# Reshaping an antibody against an acyl carrier protein

The binder covers a mostly helical surface of an acyl carrier protein from a Clostridiales bacterium, where a hydrophobic strip runs between acidic patches. All structures and binding effects here come from computation, and none was measured in a laboratory.

Target: MEFEKVKKIIGNIIDIDVNKITLESTFEDMRVDSLDLVEIVMAIEDAFNITIEPGEDMQTVEDLIRYIRESK

Starting antibody Fv: VH: EVQLVQSGAEVKKPGDSLKISCKGSGYNFRAFGIGWVRQKPGKGLEWMGIIIPLFSLTRYSPSSLGQVSISVDKSISTAYLQWSSLKASDTAMYYCARATRPKRRRGSALYLDYWGQGTLVTVSS VL: QSVLTQPPSVSAAPGQKVTISCSGSNSNIGEYSVSWYQQLPETAPKLLIYENNKRPSGIPDRFSGSKSGTSATLGITGLQTGDEADYYCGTWDEIFDTGVFGTGTKVTVL

In silico complex, binder last:
Amino acid sequence: MEFEKVKKIIGNIIDIDVNKITLESTFEDMRVDSLDLVEIVMAIEDAFNITIEPGEDMQTVEDLIRYIRESK
Amino acid sequence: EVQLVQSGAEVKKPGDSLKISCKGSGYNFRAFGIGWVRQKPGKGLEWMGIIIPLFSLTRYSPSSLGQVSISVDKSISTAYLQWSSLKASDTAMYYCARATRPKRRRGSALYLDYWGQGTLVTVSS
Amino acid sequence: QSVLTQPPSVSAAPGQKVTISCSGSNSNIGEYSVSWYQQLPETAPKLLIYENNKRPSGIPDRFSGSKSGTSATLGITGLQTGDEADYYCGTWDEIFDTGVFGTGTKVTVL
Repeated sequence: MEFEKVKKIIGNIIDIDVNKITLESTFEDMRVDSLDLVEIVMAIEDAFNITIEPGEDMQTVEDLIRYIRESK
Repeated sequence: EVQLVQSGAEVKKPGDSLKISCKGSGYNFRAFGIGWVRQKPGKGLEWMGIIIPLFSLTRYSPSSLGQVSISVDKSISTAYLQWSSLKASDTAMYYCARATRPKRRRGSALYLDYWGQGTLVTVSS
Repeated sequence: QSVLTQPPSVSAAPGQKVTISCSGSNSNIGEYSVSWYQQLPETAPKLLIYENNKRPSGIPDRFSGSKSGTSATLGITGLQTGDEADYYCGTWDEIFDTGVFGTGTKVTVL
């Protein structure tokens, strides 16, 4: 499931309790800056074997999962 | 191997426009920032700004803000530094460099791990 | 703009040790990790030290870095003529929200 893989990837990159991550979690609230988000996207591209071209509308974990699904 | 290859030297006059380039290869261009560093004749290194290609996000130093434009064309793995109207004081060597930081984020500054060869820009009448 | 202060020059005989200080403030070195760059004559800078004290592959262990408070130090032991270069510290500055470099130090081998 994309959500569980995404949580694991985020937890490997930033210092956060992955059990507190929800679909509605924003990257701002998780203190994920733009460079952290680059690393997360790259790890996701590798894990799912896809290419993501994120827009300004990618602000939540749910948004990220939508980009993953749209890139398959 | 990681390479950053910059466009060739330029001789310009005050008031001229100019766009210089920095092409990255040997790595995932979208995954790393590109920083621009100026070195005036006989002077030290001066940070100009950075672009993060994945988001086209730029940050300018105070001295560069409003004076120069940083951009990227991800389709050809190339970053640009551009002036609309050059001044004689713009005479300098301009370096691009790949910007990154370690995985642990707290208290980590960006650092420049691979550098281009430099583009010498001479602005004189 | 440089906000980090370094001595203009240091010198020593071959085989000796030099240290280069880099003095900043709470908004830069006090908050962020320090990197060091070597610029050999007529060449582009090269990363020498990152994350205060780590060496990239290919940099010998006679180059060392440390940070304490708002200051950082680059150490060079076993000084060689090939070490004659300009050395710059670099970090981030939270007030300017940008990267910053030190004023630079010329190392001369006597």

Numbering is sequential along each chain. H: and L: mark the binder's heavy and light chains, and unprefixed residues are the target's. Each candidate is built from and compared with the template, the best design so far.

## H:R30->L + H:R101->G

H:R30, in CDR-H1, forms salt bridges with E45 and E53 and hydrogen-bonds to the I52 backbone. H:R101, in CDR-H3, pairs with D33 and D36 and rests against L35. Do these replacements weaken binding?

Prediction: Yes, greatly. No reliable pose emerges, probably because neither leucine nor glycine can pair with the acidic patches.

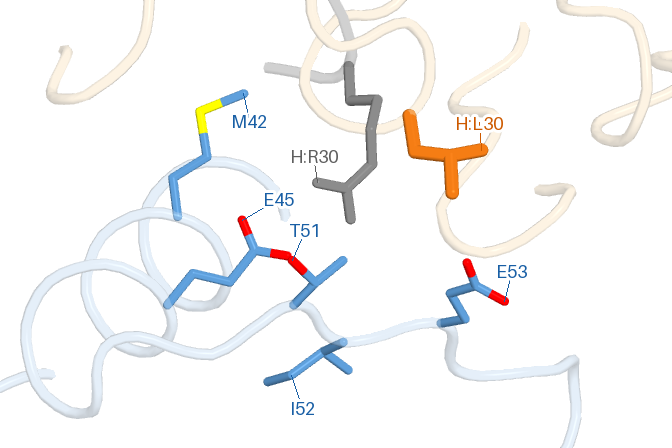
H:R30->L near E45, I52 and E53, with the old side chain gray, the new one orange and target residues blue. Dashes in these pictures mark polar contacts in a single prediction; a bond that most other predictions lack is treated as absent in the text.

## H:L54->T + H:R101->Y

H:L54, in CDR-H2, lies against hydrophobic V38, V41, M42 and P54, while H:R101 bridges D33 and D36. Would you keep this candidate or drop it?

Prediction: Drop it; modelled binding suffers. The pose is uncertain. Threonine offers less nonpolar surface and tyrosine no positive charge, so either could be responsible.

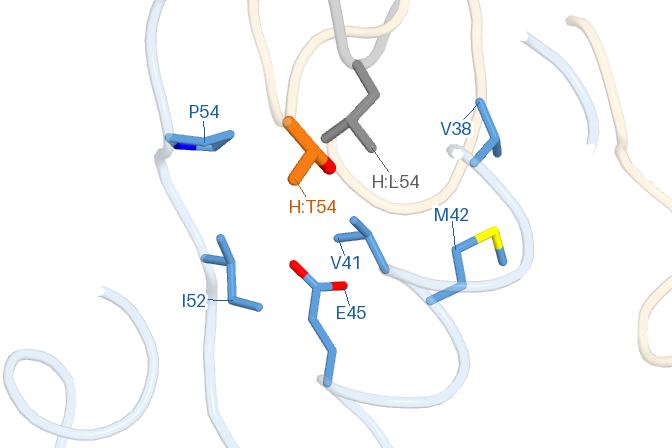
H:L54->T beside V38, V41, M42 and P54.

## H:L54->P + H:R101->K

The same hydrophobic contact and aspartate salt bridges are in play. What is the effect on binding?

Prediction: Negative. The model settles on no clear pose. Lysine keeps the charge but has fewer hydrogen-bond donors, and proline may both shorten the side chain's reach and constrain the loop.

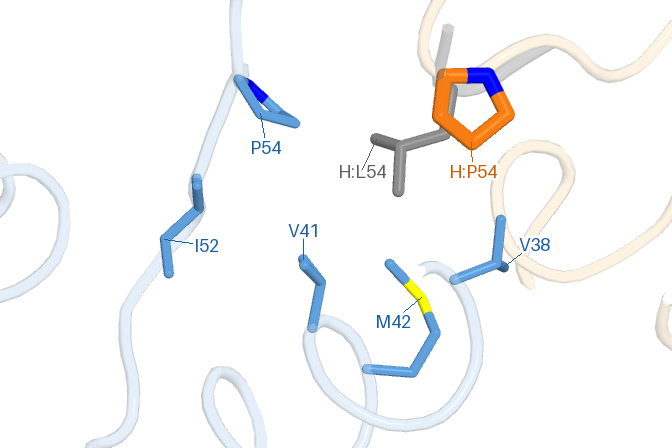
H:L54->P laid onto the template's pose, near V38, V41 and M42.

## H:N28->I + H:R30->V

H:N28 only grazes M42, whereas H:R30 engages E45, E53 and the I52 backbone. Does this candidate enhance binding?

Prediction: No, it sharply reduces computed binding. No dependable pose is found. Two hydrophobic side chains presumably leave the glutamates without a partner in this loop.

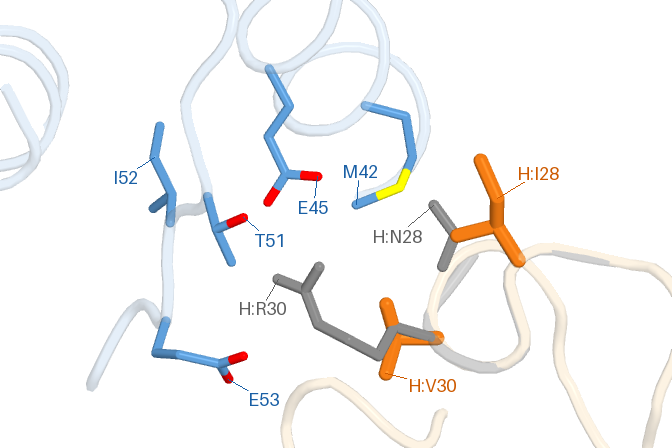
H:N28->I and H:R30->V laid onto the template's pose, near M42, E45 and E53.

## H:F55->L + H:L57->E

In CDR-H2, H:F55 touches L37, V38, P54 and M58, and H:L57 brushes S34. In short, what effect should we expect?

Prediction: Expected to enhance binding. H:L55 keeps L37, V38 and P54 and trades M58 for S34, while H:E57 hydrogen-bonds to S34. Elsewhere, H:K103 comes to rest on E39 as H:R105 loses its salt bridge there. The new hydrogen bond or leucine's fit may explain the gain. This candidate becomes the template.

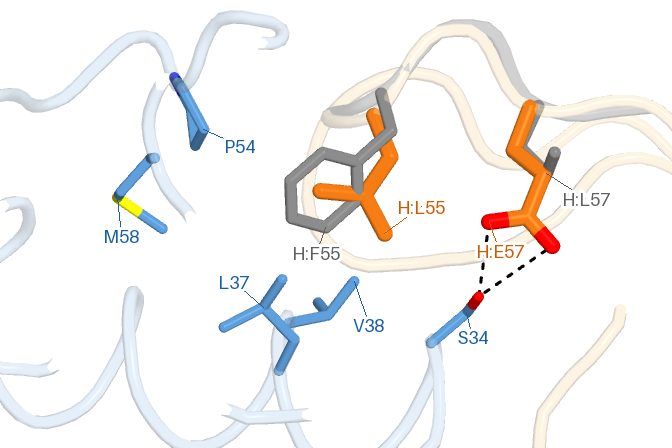
H:F55->L and H:L57->E with S34, L37, V38, P54 and M58.

## H:L54->Y + H:E57->S

H:L54 sits on the hydrophobic strip, and H:E57 holds the hydrogen bond to S34. Might this pair make a weaker binder?

Prediction: Yes, much weaker. The pose cannot be placed with confidence. Tyrosine may crowd the strip, and serine may be too short to reach S34.

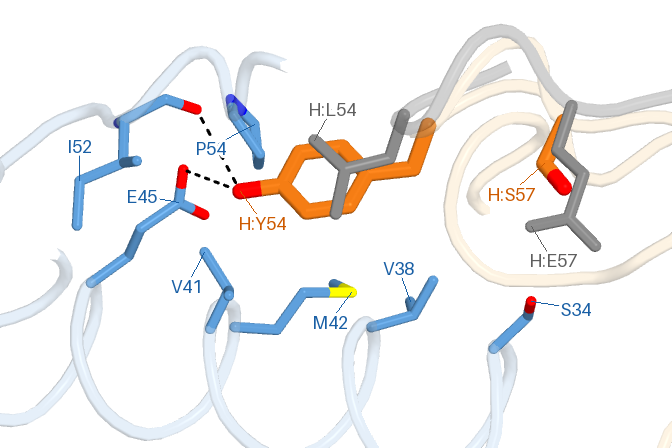
H:L54->Y and H:E57->S near S34, V38, V41 and M42.

## H:N28->R + H:R30->W

H:N28 skims M42, and H:R30 ties CDR-H1 to E45, E53 and I52. Keep it or drop it?

Prediction: Either way; modelled binding is about the same. In a shifted pose, H:R28 takes over the E45 salt bridge and the I52 backbone bond, while H:W30 lies on V38, V41 and P54. H:L54 exchanges V41 and M42 for L37, and framework H:K74 gains a salt bridge with E56. Relocating the arginine seems to compensate for its loss at H:30. The template stays.

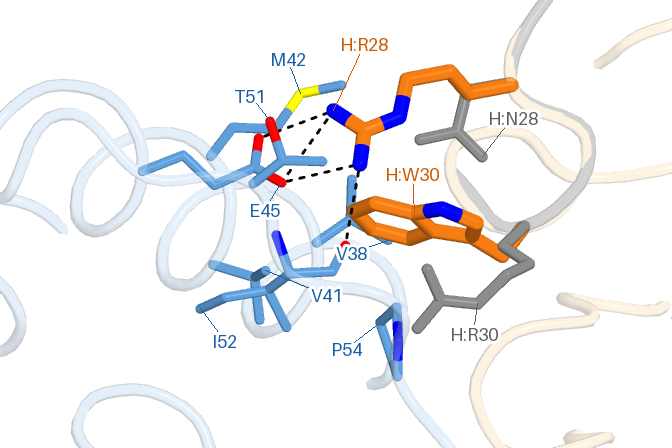
H:N28->R and H:R30->W near V41, E45, I52 and P54, with the template laid onto the candidate's pose.

## H:L54->N + H:R101->A

H:L54 covers V38, V41, M42 and P54, and H:R101 meets D33, L35 and D36. In a word or two, what happens to binding?

Prediction: Strongly negative. No trustworthy pose results. Asparagine is close to leucine in size but polar, and alanine cannot form salt bridges, so both sites probably suffer.

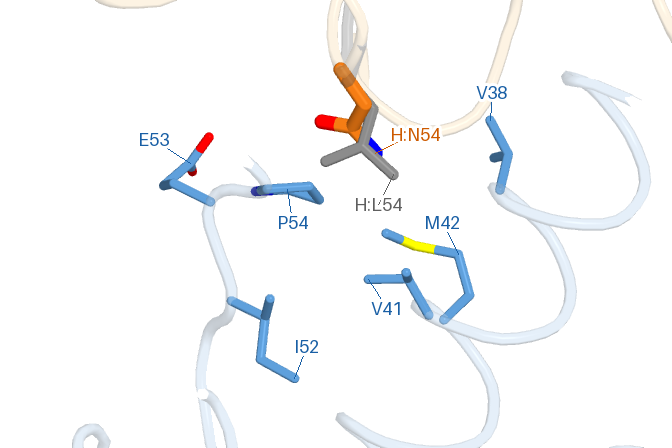
H:L54->N laid onto the template's pose, near V38, V41, M42 and P54.

## H:R101->K + H:K103->Y

In CDR-H3, H:R101 pairs with D33 and D36, and H:K103 leans on E39. Is binding enhanced?

Prediction: No, computed binding falls. Yet H:K101 keeps both salt bridges and the L35 contact, and H:Y103 touches I13 as well as E39. The contacts do not explain the loss, though removing a positive charge beside E39 could matter.

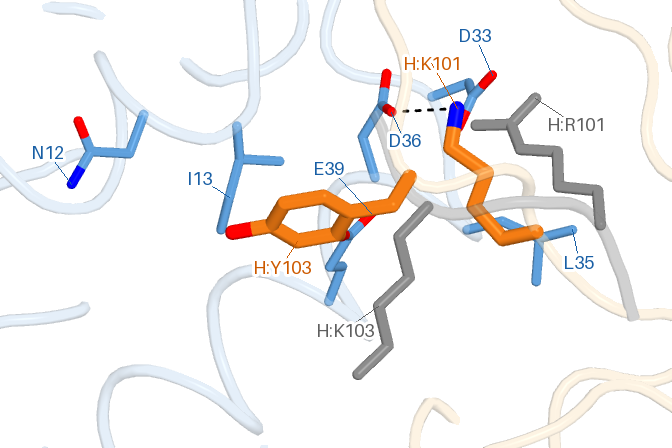
H:R101->K and H:K103->Y with I13, D33, L35, D36 and E39.

## H:R30->V + H:R104->Q

H:R30 binds the two glutamates. H:R104 contacts N12 and I13 and makes a backbone hydrogen bond with E39. Briefly, what is the expected effect?

Prediction: Expected to diminish binding greatly. The pose is unresolved. Two positive charges leave an acidic interface, and this time no neighbouring arginine is added to stand in for H:R30.

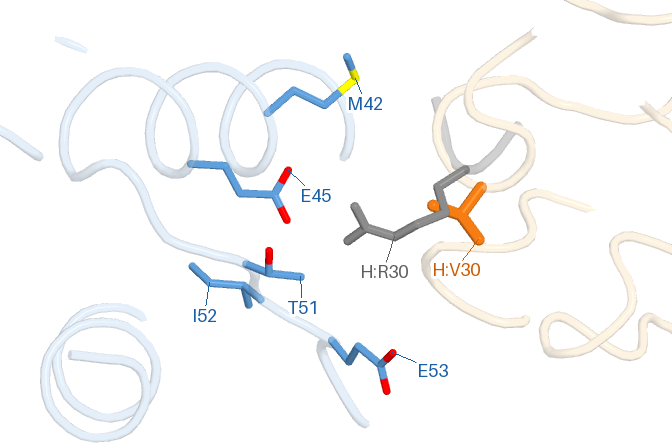
H:R30->V near E45, I52 and E53.

## H:A31->Q + H:E57->Y

H:A31 sits against M42, and H:E57 hydrogen-bonds to S34. Does this make the binder weaker?

Prediction: Yes, by a wide margin. H:Q31 still touches M42, but H:Y57 hardly meets S34, and both H:L54 and H:L55 lose P54. A new salt bridge from L:E94 to R31 apparently cannot offset the lost hydrogen bond and packing.

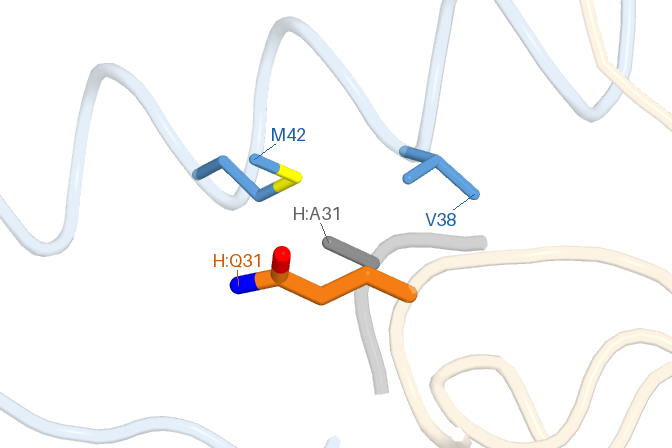
H:A31->Q beside V38 and M42.

## H:I52->Y + H:R104->K

H:I52 rests on L35, while H:R104 touches N12, I13 and E39. Is this one to keep or to drop?

Prediction: Drop it; modelled binding declines. The pose moves, and H:Y52 reaches V38 as well as L35, but H:K104 only brushes D33 and L35. H:R101 loses its D33 salt bridge, and H:A31 leaves M42. The larger ring or the changed CDR-H3 contacts may be displacing the binder.

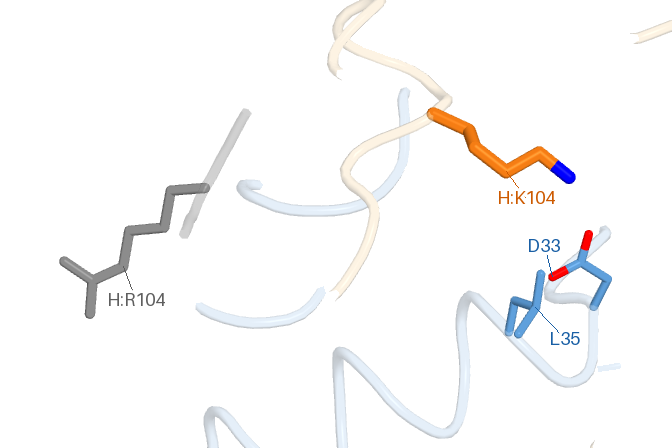
H:R104->K near D33 and L35, with the template laid onto the candidate's pose.

## H:K103->G + H:D113->Q

H:K103 lies against E39, and H:D113 has no consistent target contact. Which word describes the effect on binding?

Prediction: Negative. H:G103 makes only glancing contact with D36 and E39, H:Q113 stays off the target, and H:L54 loses M42. Glycine may loosen the loop as well as removing a charge, though H:Q113 could also act indirectly.

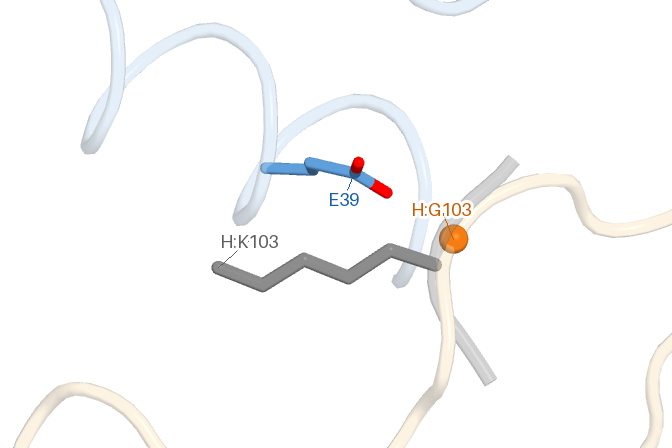
H:K103->G beside E39.

## H:L54->Y + H:E57->T

The template uses H:L54 against V38, V41, M42 and P54, and H:E57 against S34. Does this pairing enhance binding?

Prediction: No, computed binding drops steeply. No convincing pose appears. Threonine, like serine, is a short substitute for glutamate, but both come paired with H:Y54, which could itself be the cause.

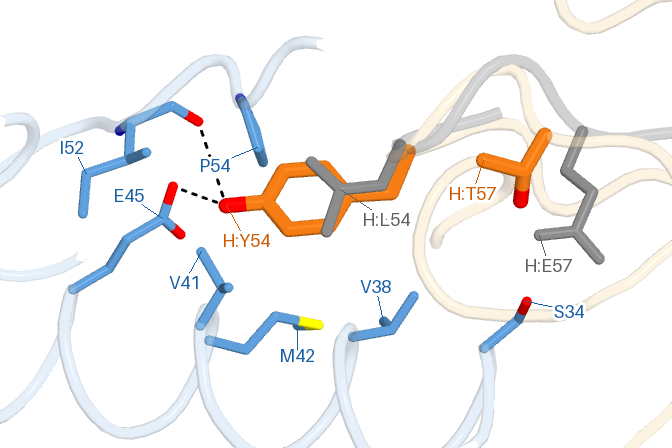
H:L54->Y and H:E57->T near S34, V38, V41 and M42.

## H:P53->V + L:T98->V

Neither H:P53, in CDR-H2, nor L:T98, in CDR-L3, touches the target consistently. In brief, what should we expect?

Prediction: Expected to enhance binding greatly. Neither valine makes a lasting target contact, so contacts do not explain the gain. Replacing proline might let neighbouring H:I52 and H:L54 settle better, but the two replacements are not tested separately. This candidate becomes the template.

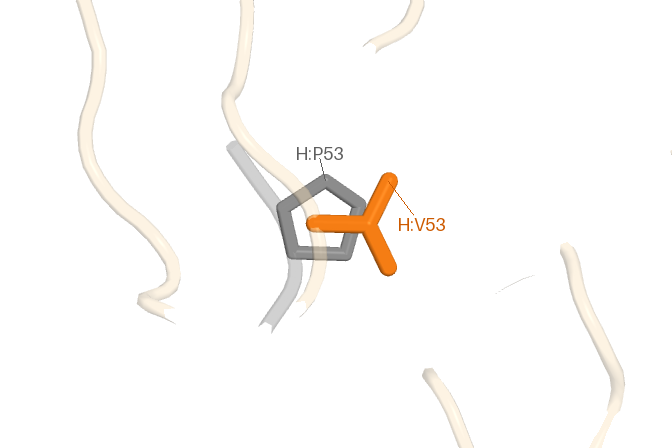
H:P53->V, with no target residue close enough to draw.

## The resulting design

The best design carries H:P53->V + H:F55->L + H:L57->E + L:T98->V. It is predicted to bind far better than the starting antibody, with a confidently modelled interface.

Final sequence: VH: EVQLVQSGAEVKKPGDSLKISCKGSGYNFRAFGIGWVRQKPGKGLEWMGIIIVLLSETRYSPSSLGQVSISVDKSISTAYLQWSSLKASDTAMYYCARATRPKRRRGSALYLDYWGQGTLVTVSS VL: QSVLTQPPSVSAAPGQKVTISCSGSNSNIGEYSVSWYQQLPETAPKLLIYENNKRPSGIPDRFSGSKSGTSATLGITGLQTGDEADYYCGTWDEIFDVGVFGTGTKVTVL

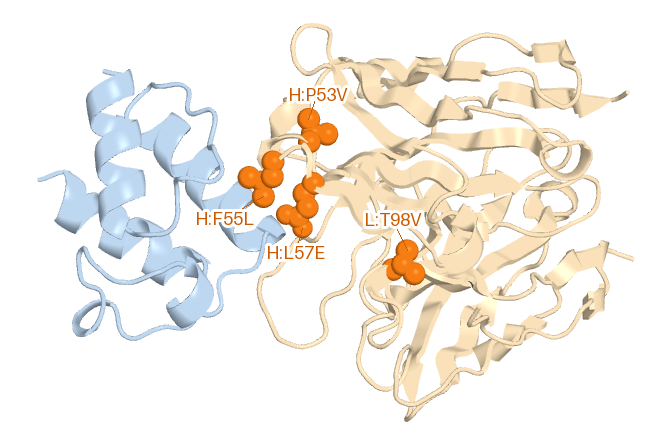
The final complex, with the target pale blue, the binder pale orange and the replaced side chains as orange spheres.

## What this target wants

The predictions favor a hydrophobic centre flanked by positive charges. H:L54 and H:L55 cover L37, V38, V41, M42 and P54, small H:A31 meets M42, and H:I52 and H:L110 rest on L35. On one flank, H:R101 pairs with D33 and D36. On the other, H:R30 pairs with E45 and E53, supported by H:K74 at E53, although an arginine at H:28 combined with tryptophan at H:30 does about as well.

They also favor glutamate at H:57 for the hydrogen bond to S34, and the pair of valines at H:53 and L:98, which lack steady target contacts.

The predictions argue against removing a flanking arginine without a substitute, placing polar residues, proline or tyrosine at H:54, and exchanging H:E57 for serine, threonine or tyrosine. Even arginine-to-lysine replacements at H:101 and H:104 appear only in candidates predicted to bind less well. Because every candidate carries two replacements, these preferences are inferred from combinations.